Q: What surface does this 68-residue minibinder cover on glutamyl-tRNA synthetase from Mycobacterium tuberculosis?

The target: MQTRIVVLGDAWELLKFFNDDQYVIDPKAAAKELGPDGAAVLDAALAALTSVTDWTAPLIEAALKDALIEGLALKPRKAFSPIRVAATGTTVSPPLFESLELLGRDRSMQRLRAARQLVGHA

The starting binder: SELLRRVFELVMRFLAEEAARYLERKRRAAAARGMTRRDREDLAREREIYAKDFGETTERFNAALRRQ

Here is the predicted structure of the unmutated complex.
């Protein structure tokens, strides 16, 4: 069974993450993506993005791919899903790197740190 | 609010790509079964529905933006 996209409703839902008052991490997405493997991804992403001074989608993409695809030898889905959940709250979202650019550096980094804390630790 | 317009445009581009992928999957499935005239008409109708839905969504966003 194929699911049809409903643009009117789907657009409105996809816009919610941009508004801090409406942003929420979906608990199912968190359970799936924000475990120990997700924590490792978030730690590496936070470290890599700290060095990105020009906050643009191409430079964000390059830093994350270098740290996660090359540095951790992860397949793209495993590398980017935890970051997508952290930044947008869901596993289905607009293109990740452009979403991070539009969120801005401060909000993007705050959300990645907050998601990292959700994984828990001693 | 130019930043909000950029976010909306990103969202709309993403949805347009998803709609195109959905329609292509339907076209391929129909082709695999032996594409009929009804299949082609159904695909054309779905494209029209999407075009209208995208237009209405854009109109609602523009109306909401003008309230600011």
């Amino acid at each position: 069974m194929q699911t049809r996209i409903v643009v009117l409703g789907d657009a409105w839902e996809l816009l919610k993450f941009f508004n801090d008052d409406q942003y929420v991490i979906d608990p199912k997405a968190a359970a799936k993506e924000l475990g120990p493997d997700g924590a490792a991804v978030l730690d590496a992403a936070l470290a890599a993005l700290t060095s990105v001074t020009d906050w643009t989608a191409p430079l964000i993409e390059a830093a994350l791919k270098d740290a996660l695809i090359e540095g951790l030898a992860l397949k793209p889905r495993k590398a980017f899903s935890p970051i997508r959940v952290a930044a947008t709250g869901t596993t289905v979202s607009p293109p990740l790197f452009e979403s991070l650019e539009l969120l801005g550096r401060d909000r993007s980094m705050q959300r990645l740190r907050a998601a990292r804390q959700l994984v828990g630790h001693a | 609010s130019e930043l909000l317009r950029r976010v909306f445009e990103l969202v709309m581009r993403f949805l347009a790509e998803e709609a195109a992928r959905y329609l292509e999957r339907k076209r391929r499935a129909a082709a695999a079964r032996g594409m009929t005239r009804r299949d082609r008409e159904d695909l054309a109708r779905e494209r029209e529905i999407y075009a209208k839905d995208f237009g209405e969504t854009t109109e609602r966003f523009n109306a909401a933006l003008r309230r600011q």

A: Its two helices cover a largely hydrophobic patch, including target V7, L8, A11, L14, L15, F18, P94, P95 and L102, bordered by charged R4 and E98. All structures and binding effects here are computed, not measured.

Q: Would E18Y/T57I bind more weakly or more strongly than the starting design?

A: More weakly, the prediction says. Binder Y18 loses the glutamate's contact with target I5. Binder I57 reaches target A11 but lacks the hydroxyl that hydrogen-bonds to the target's L8 backbone. The start remains the working design.

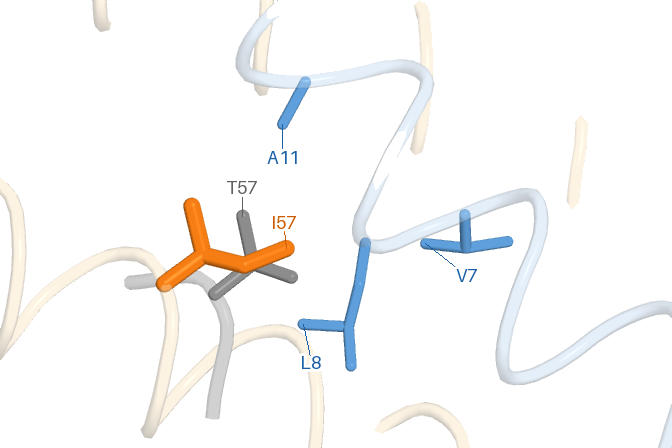
T57I beside target V7, L8 and A11, with the old side chain gray, the new one orange and target residues blue. Only one of the repeated predictions is pictured each time, with dashes for its possible hydrogen bonds; the discussion ignores those that don't recur across predictions.

Q: Does R13H/L15V/E18V weaken or strengthen binding?

A: It weakens predicted binding. Binder H13 loses the salt bridge to target E98, and binder V18 leaves target I5. The shorter binder V15 keeps target V7 but no longer reaches D10, A11 or L14.

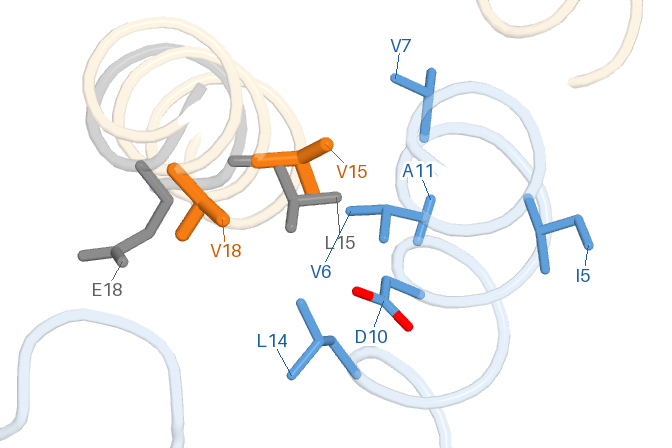
L15V/E18V near target I5, V7, D10, A11 and L14.

Q: What does F8Y/V11N/D53E do to affinity?

A: It lowers predicted affinity sharply, and the binder cannot be placed reliably. Binder V11 normally nestles against target A11, L14 and L15, plausibly a poor home for polar asparagine, though the other swaps may contribute.

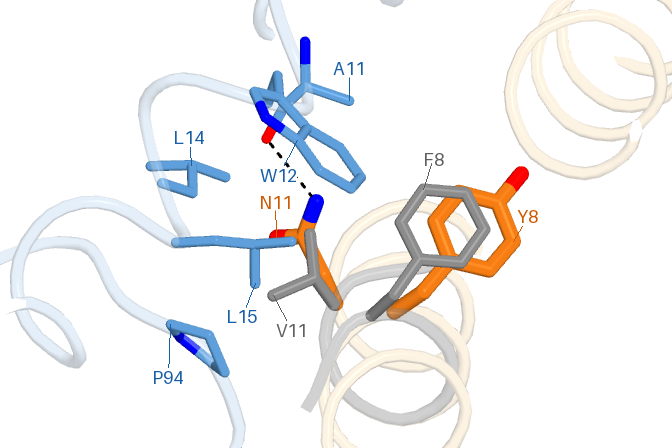
F8Y/V11N near target A11, L14 and L15.

Q: What would you expect from R13Y/Y22L/D53F?

A: Expect much weaker binding, with no dependable structure. Tyrosine cannot reproduce the salt bridge to target E98, nor phenylalanine the aspartate's hydrogen bonds to the target's V7 and L8 backbone. Either loss could matter.

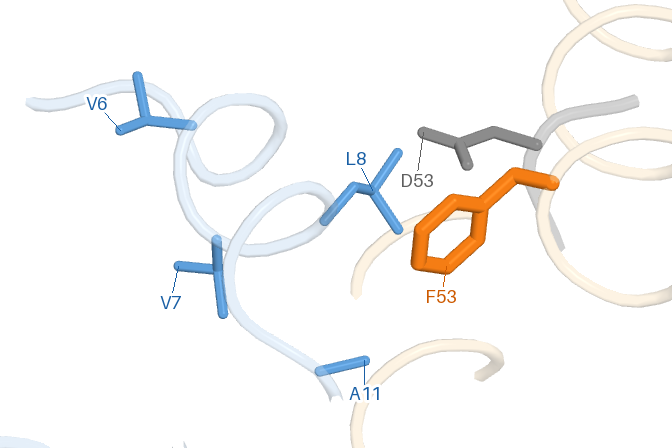
D53F near target V6, V7 and L8.

Q: Would L3Y/E18K/A64H bind more weakly or more strongly?

A: More strongly, as modelled, so this becomes the working design. Where binder L3 only grazes target L102, Y3 rests against it and hydrogen-bonds to target R107 and the F18 backbone. Binder H64 gains target W12, while binder K18 leaves target I5 and skims V92. The new contacts may explain the gain, but no swap is isolated.

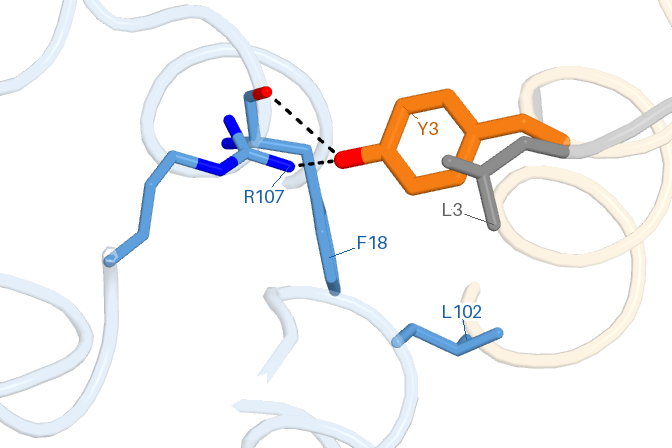
L3Y near target F18, L102 and R107.

Q: Does F8N/K18S/H64L weaken or strengthen binding?

A: It greatly weakens predicted binding. Binder L64 still meets target W12, but binder N8 loses a light contact with target L15. The binder shifts, and its V11 leaves target A11 and L14, suggesting disrupted central packing.

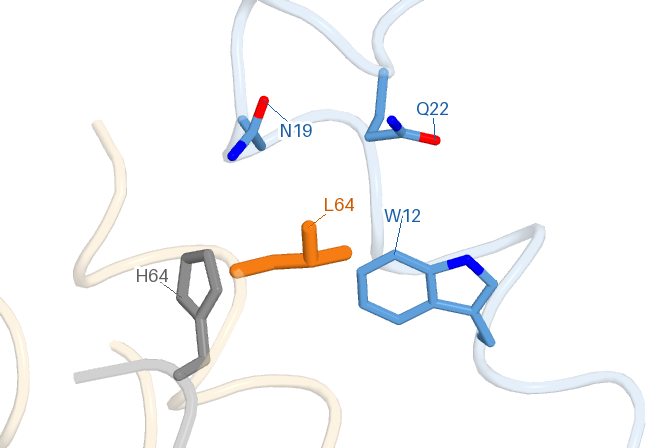
H64L near target W12 and N19, with the old binder laid onto the new pose.

Q: What does F8L/F14Y/F61M do to affinity?

A: Nothing meaningful; predicted affinity holds steady. Binder L8 contacts target L15, and binder M61 covers target A11, W12 and L15. Binder Y14 keeps the ring's contacts and adds a hydrogen bond to the target's S93 backbone. These swaps seem tolerated but are not kept.

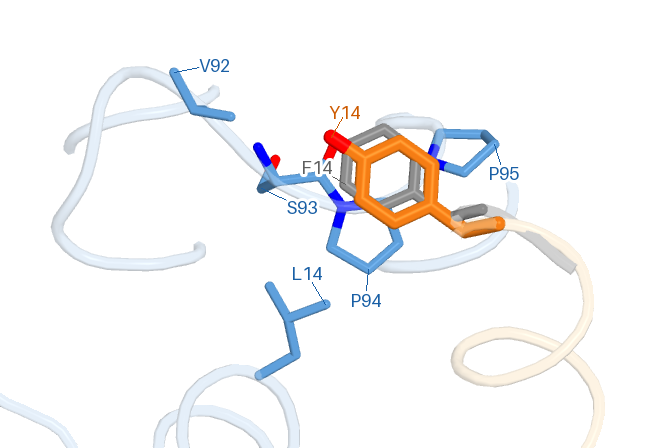
F14Y near target L14, S93, P94 and P95.

Q: What would you expect from L10M/F14L?

A: Expect far weaker binding, and an uncertain placement. In the working design, binder L10 and F14 together cover target P94 and P95. Aromatic rings stack well against proline, so leucine may be an inadequate substitute.

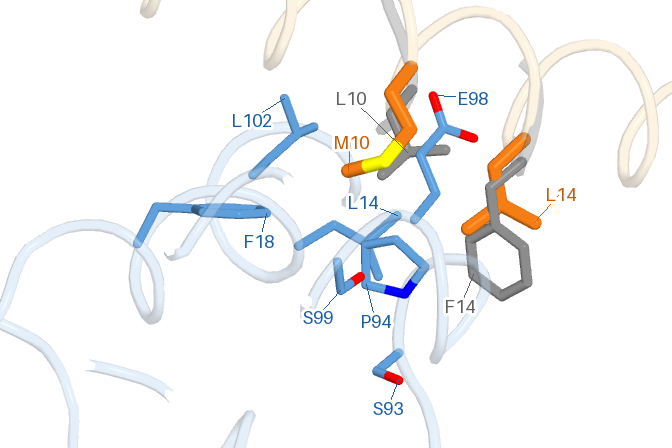
L10M/F14L near target L14, P94, E98 and L102.

Q: Would Y50F/F54K/R60V bind more weakly or more strongly?

A: Probably neither; the prediction is roughly equal. Binder F50 keeps target V7, which binder K54 only brushes, and position 60 trades target L8 for W12. These positions appear forgiving, and the working design stays.

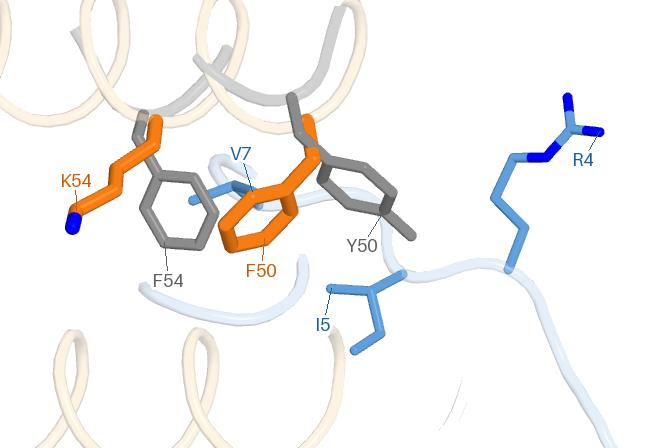
Y50F/F54K near target R4, I5 and V7.

Q: Does F14Y/L15Y/R60E weaken or strengthen binding?

A: It weakens predicted binding severely, leaving no trustworthy pose. Since F14Y is tolerated in an earlier trial, suspicion falls on the others. Tyrosine may crowd binder L15's place against target D10, A11 and L14, and R60E reverses a charge.

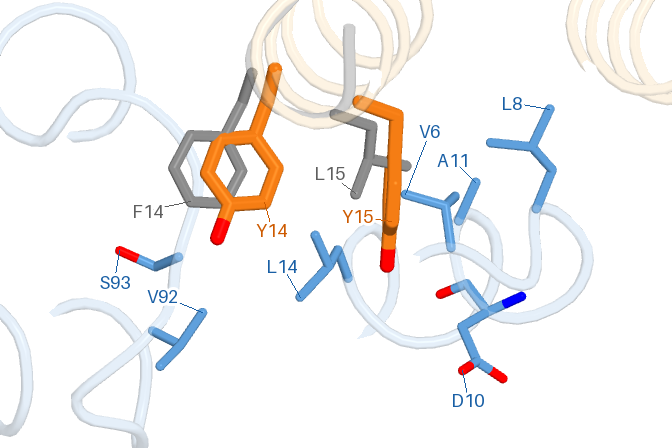
F14Y/L15Y near target D10, A11, L14 and S93.

Q: What does L10Y/F14L do to affinity?

A: It lowers predicted affinity steeply, and the new contacts cannot be trusted. Tyrosine may be too bulky between target P95 and L102, but this trial shares F14L with an earlier large drop, so the missing ring could suffice.

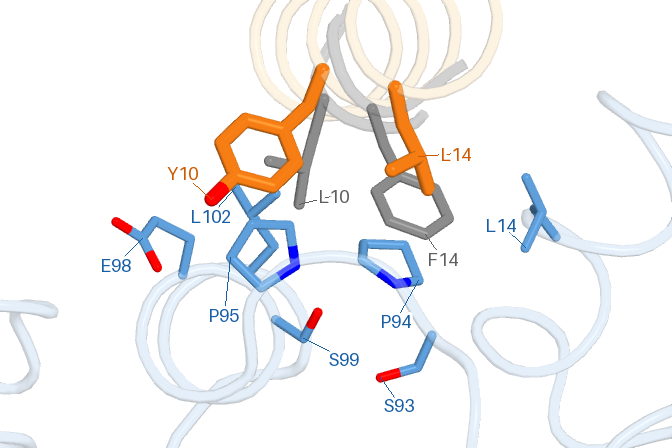
L10Y/F14L near target P94, P95, E98 and L102.

Q: What would you expect from L15M/R45F/Y50F?

A: Expect roughly unchanged binding. Flexible binder M15 preserves contact with target D10, A11 and L14 and adds V7. Binder F50 moves from target V7 to I5, and position 45 stays off the interface. Nothing carries forward.

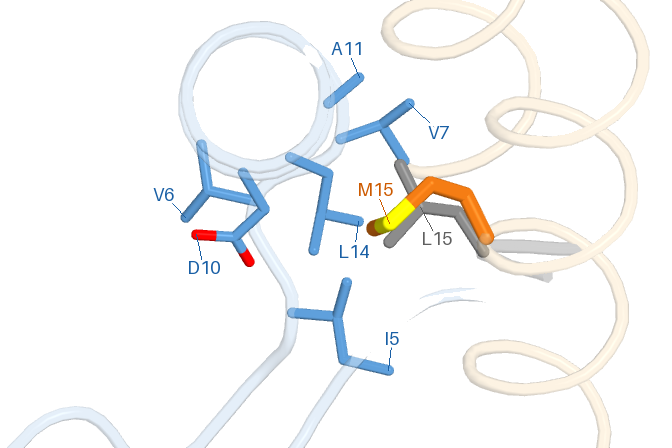
L15M near target V7, D10, A11 and L14.

Q: Would V7L/K26W/R45L bind more weakly or more strongly?

A: Far more weakly, by prediction. Binder L7 keeps target F18 but trades L102 for L15, and binder Y3 loses its bond to the target's F18 backbone. Binder positions 26 and 45 make no lasting target contact, so crowding at position 7 is a plausible cause.

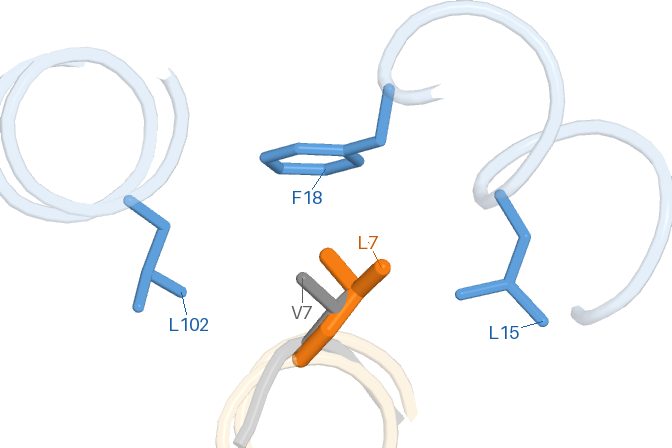
V7L near target L15, F18 and L102.

Q: Does F14L/T57F weaken or strengthen binding?

A: It greatly weakens modelled binding. Binder L14 falls short of target P95. Binder F57 finds target A11, W12 and L15 but gives up V7 and L8, including the backbone hydrogen bond. The new hydrophobic contacts apparently cannot compensate.

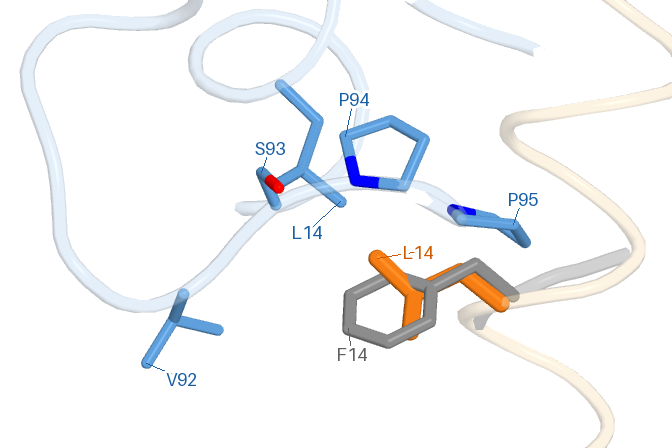
F14L near target L14, S93, P94 and P95.

Q: What does Y3M/V7A do to affinity?

A: It raises predicted affinity, and both swaps enter the working design. Binder M3 loses the tyrosine's hydrogen bonds, while binder A7 keeps target F18. Elsewhere, binder F8 settles against target L15, binder L15 regains target V7, and binder D53 bonds again to the target's L8 backbone. Small alanine may let the helices seat better.

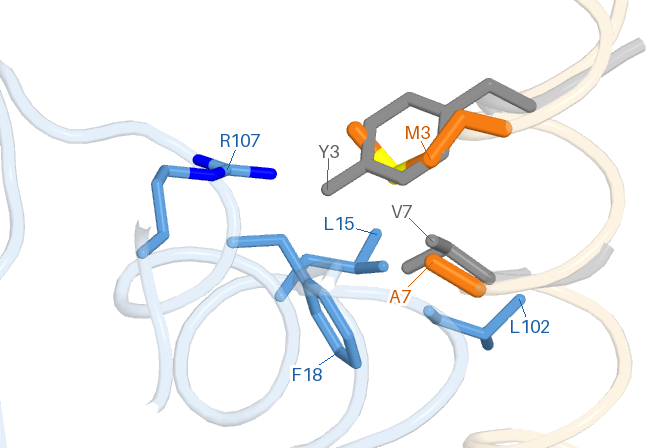
Y3M/V7A near target F18, L102 and R107.

Q: What would you expect from L10I/D53Y?

A: Expect weaker binding. Binder I10, branched nearer its backbone, keeps target E98 and L102 but loses P94 and P95. Binder Y53 bonds to the target backbone at G9 and A11 instead of V7 and L8, and nearby contacts rearrange, perhaps unfavorably.

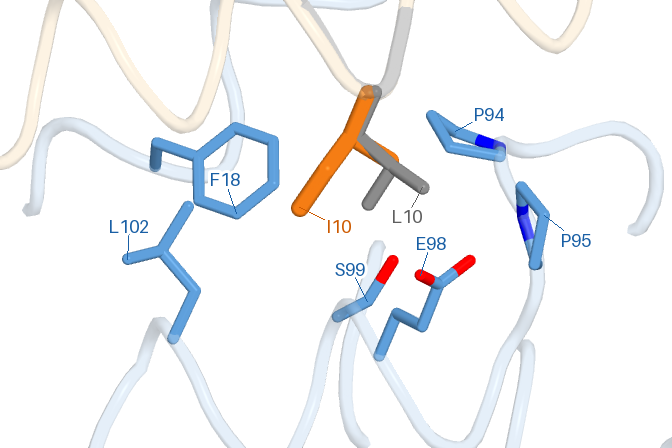
L10I near target P94, P95, E98 and L102.

Q: Would F14M/D53N/R60K bind more weakly or more strongly?

A: More weakly, as computed. Binder M14 misses target P95, and neutral binder N53 loses the hydrogen bonds to the target's V7 and L8 backbone. Binder K60 retains target L8, making it the less likely cause.

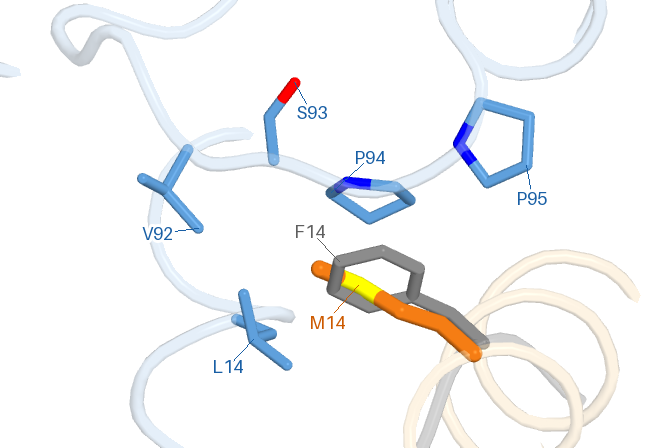
F14M near target L14, S93, P94 and P95.

Q: Does F14L/Y22R/F61Y weaken or strengthen binding?

A: It weakens predicted binding sharply. Binder position 14 keeps target L14 but loses the S93–P95 loop. Binder R22 leaves target R4, possibly through charge repulsion, and binder E46's salt bridge to R4 disappears too. Binder Y61 preserves the old contacts.

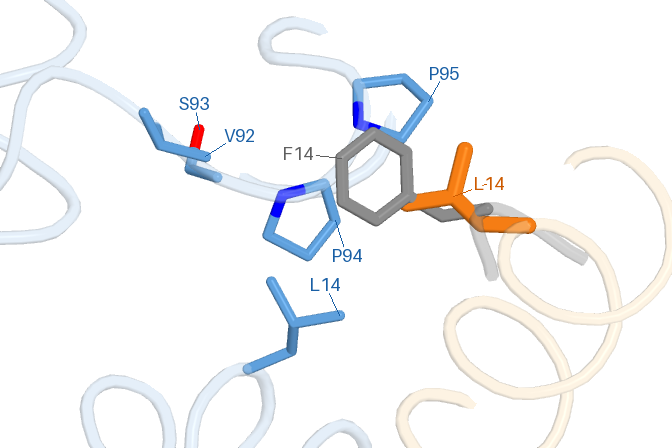
F14L beside target L14 and the V92–P95 loop.

Q: What does M3Y/A29R/E46D do to affinity?

A: It raises predicted affinity, and the swaps are kept. Binder Y3 again hydrogen-bonds to target R107 and the F18 backbone, lying against F18 and L102. Binder D46 maintains the salt bridge to target R4. Binder R29 has no stable target partner, though nearby R25 gains target Q2. Tyrosine seems the likeliest contributor, but it is not tested alone.

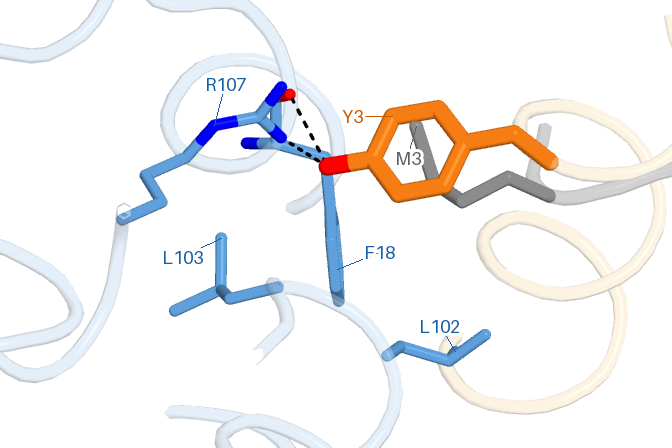
M3Y near target F18, L102 and R107.

Q: Which design is best overall?

A: The one carrying L3Y/V7A/E18K/A29R/E46D/A64H, predicted to bind far better than the start: SEYLRRAFELVMRFLAEKAARYLERKRRRAAARGMTRRDREDLARDREIYAKDFGETTERFNAHLRRQ

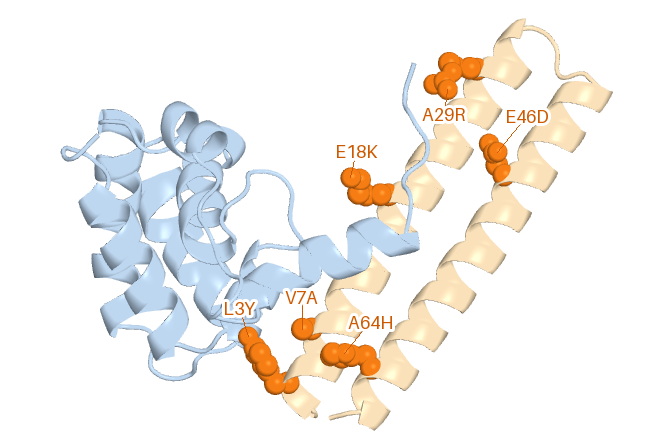
The final complex, with the target pale blue, the binder pale orange and side chains that differ from the start as orange spheres.

Q: What does this target want from a binder?

A: The predictions favor a closely fitted hydrophobic center, although grouped swaps make each position's role an inference. Binder position 14 suits an aromatic ring against target P94 and P95: tyrosine can be tolerated, while every variant with leucine or methionine there fares worse. Alongside it, they favor binder L10 over the same prolines, V11 against the target helix, leucine or methionine at 15, and a small residue at 7 facing target F18.

Around that center, they favor binder Y3 bonding to target F18 and R107, and binder D53 and T57 holding the target backbone around V7 and L8. The best design also pairs binder R13 with target E98, an acid at 46 with target R4, and binder H64 with target W12. Binder positions 50, 54, 60 and 61 allow some variation. The predictions argue against extra bulk at 7, a polar residue at 11, valine or tyrosine at 15, and trading the backbone hydrogen bonds of 53 and 57 for hydrophobic bulk.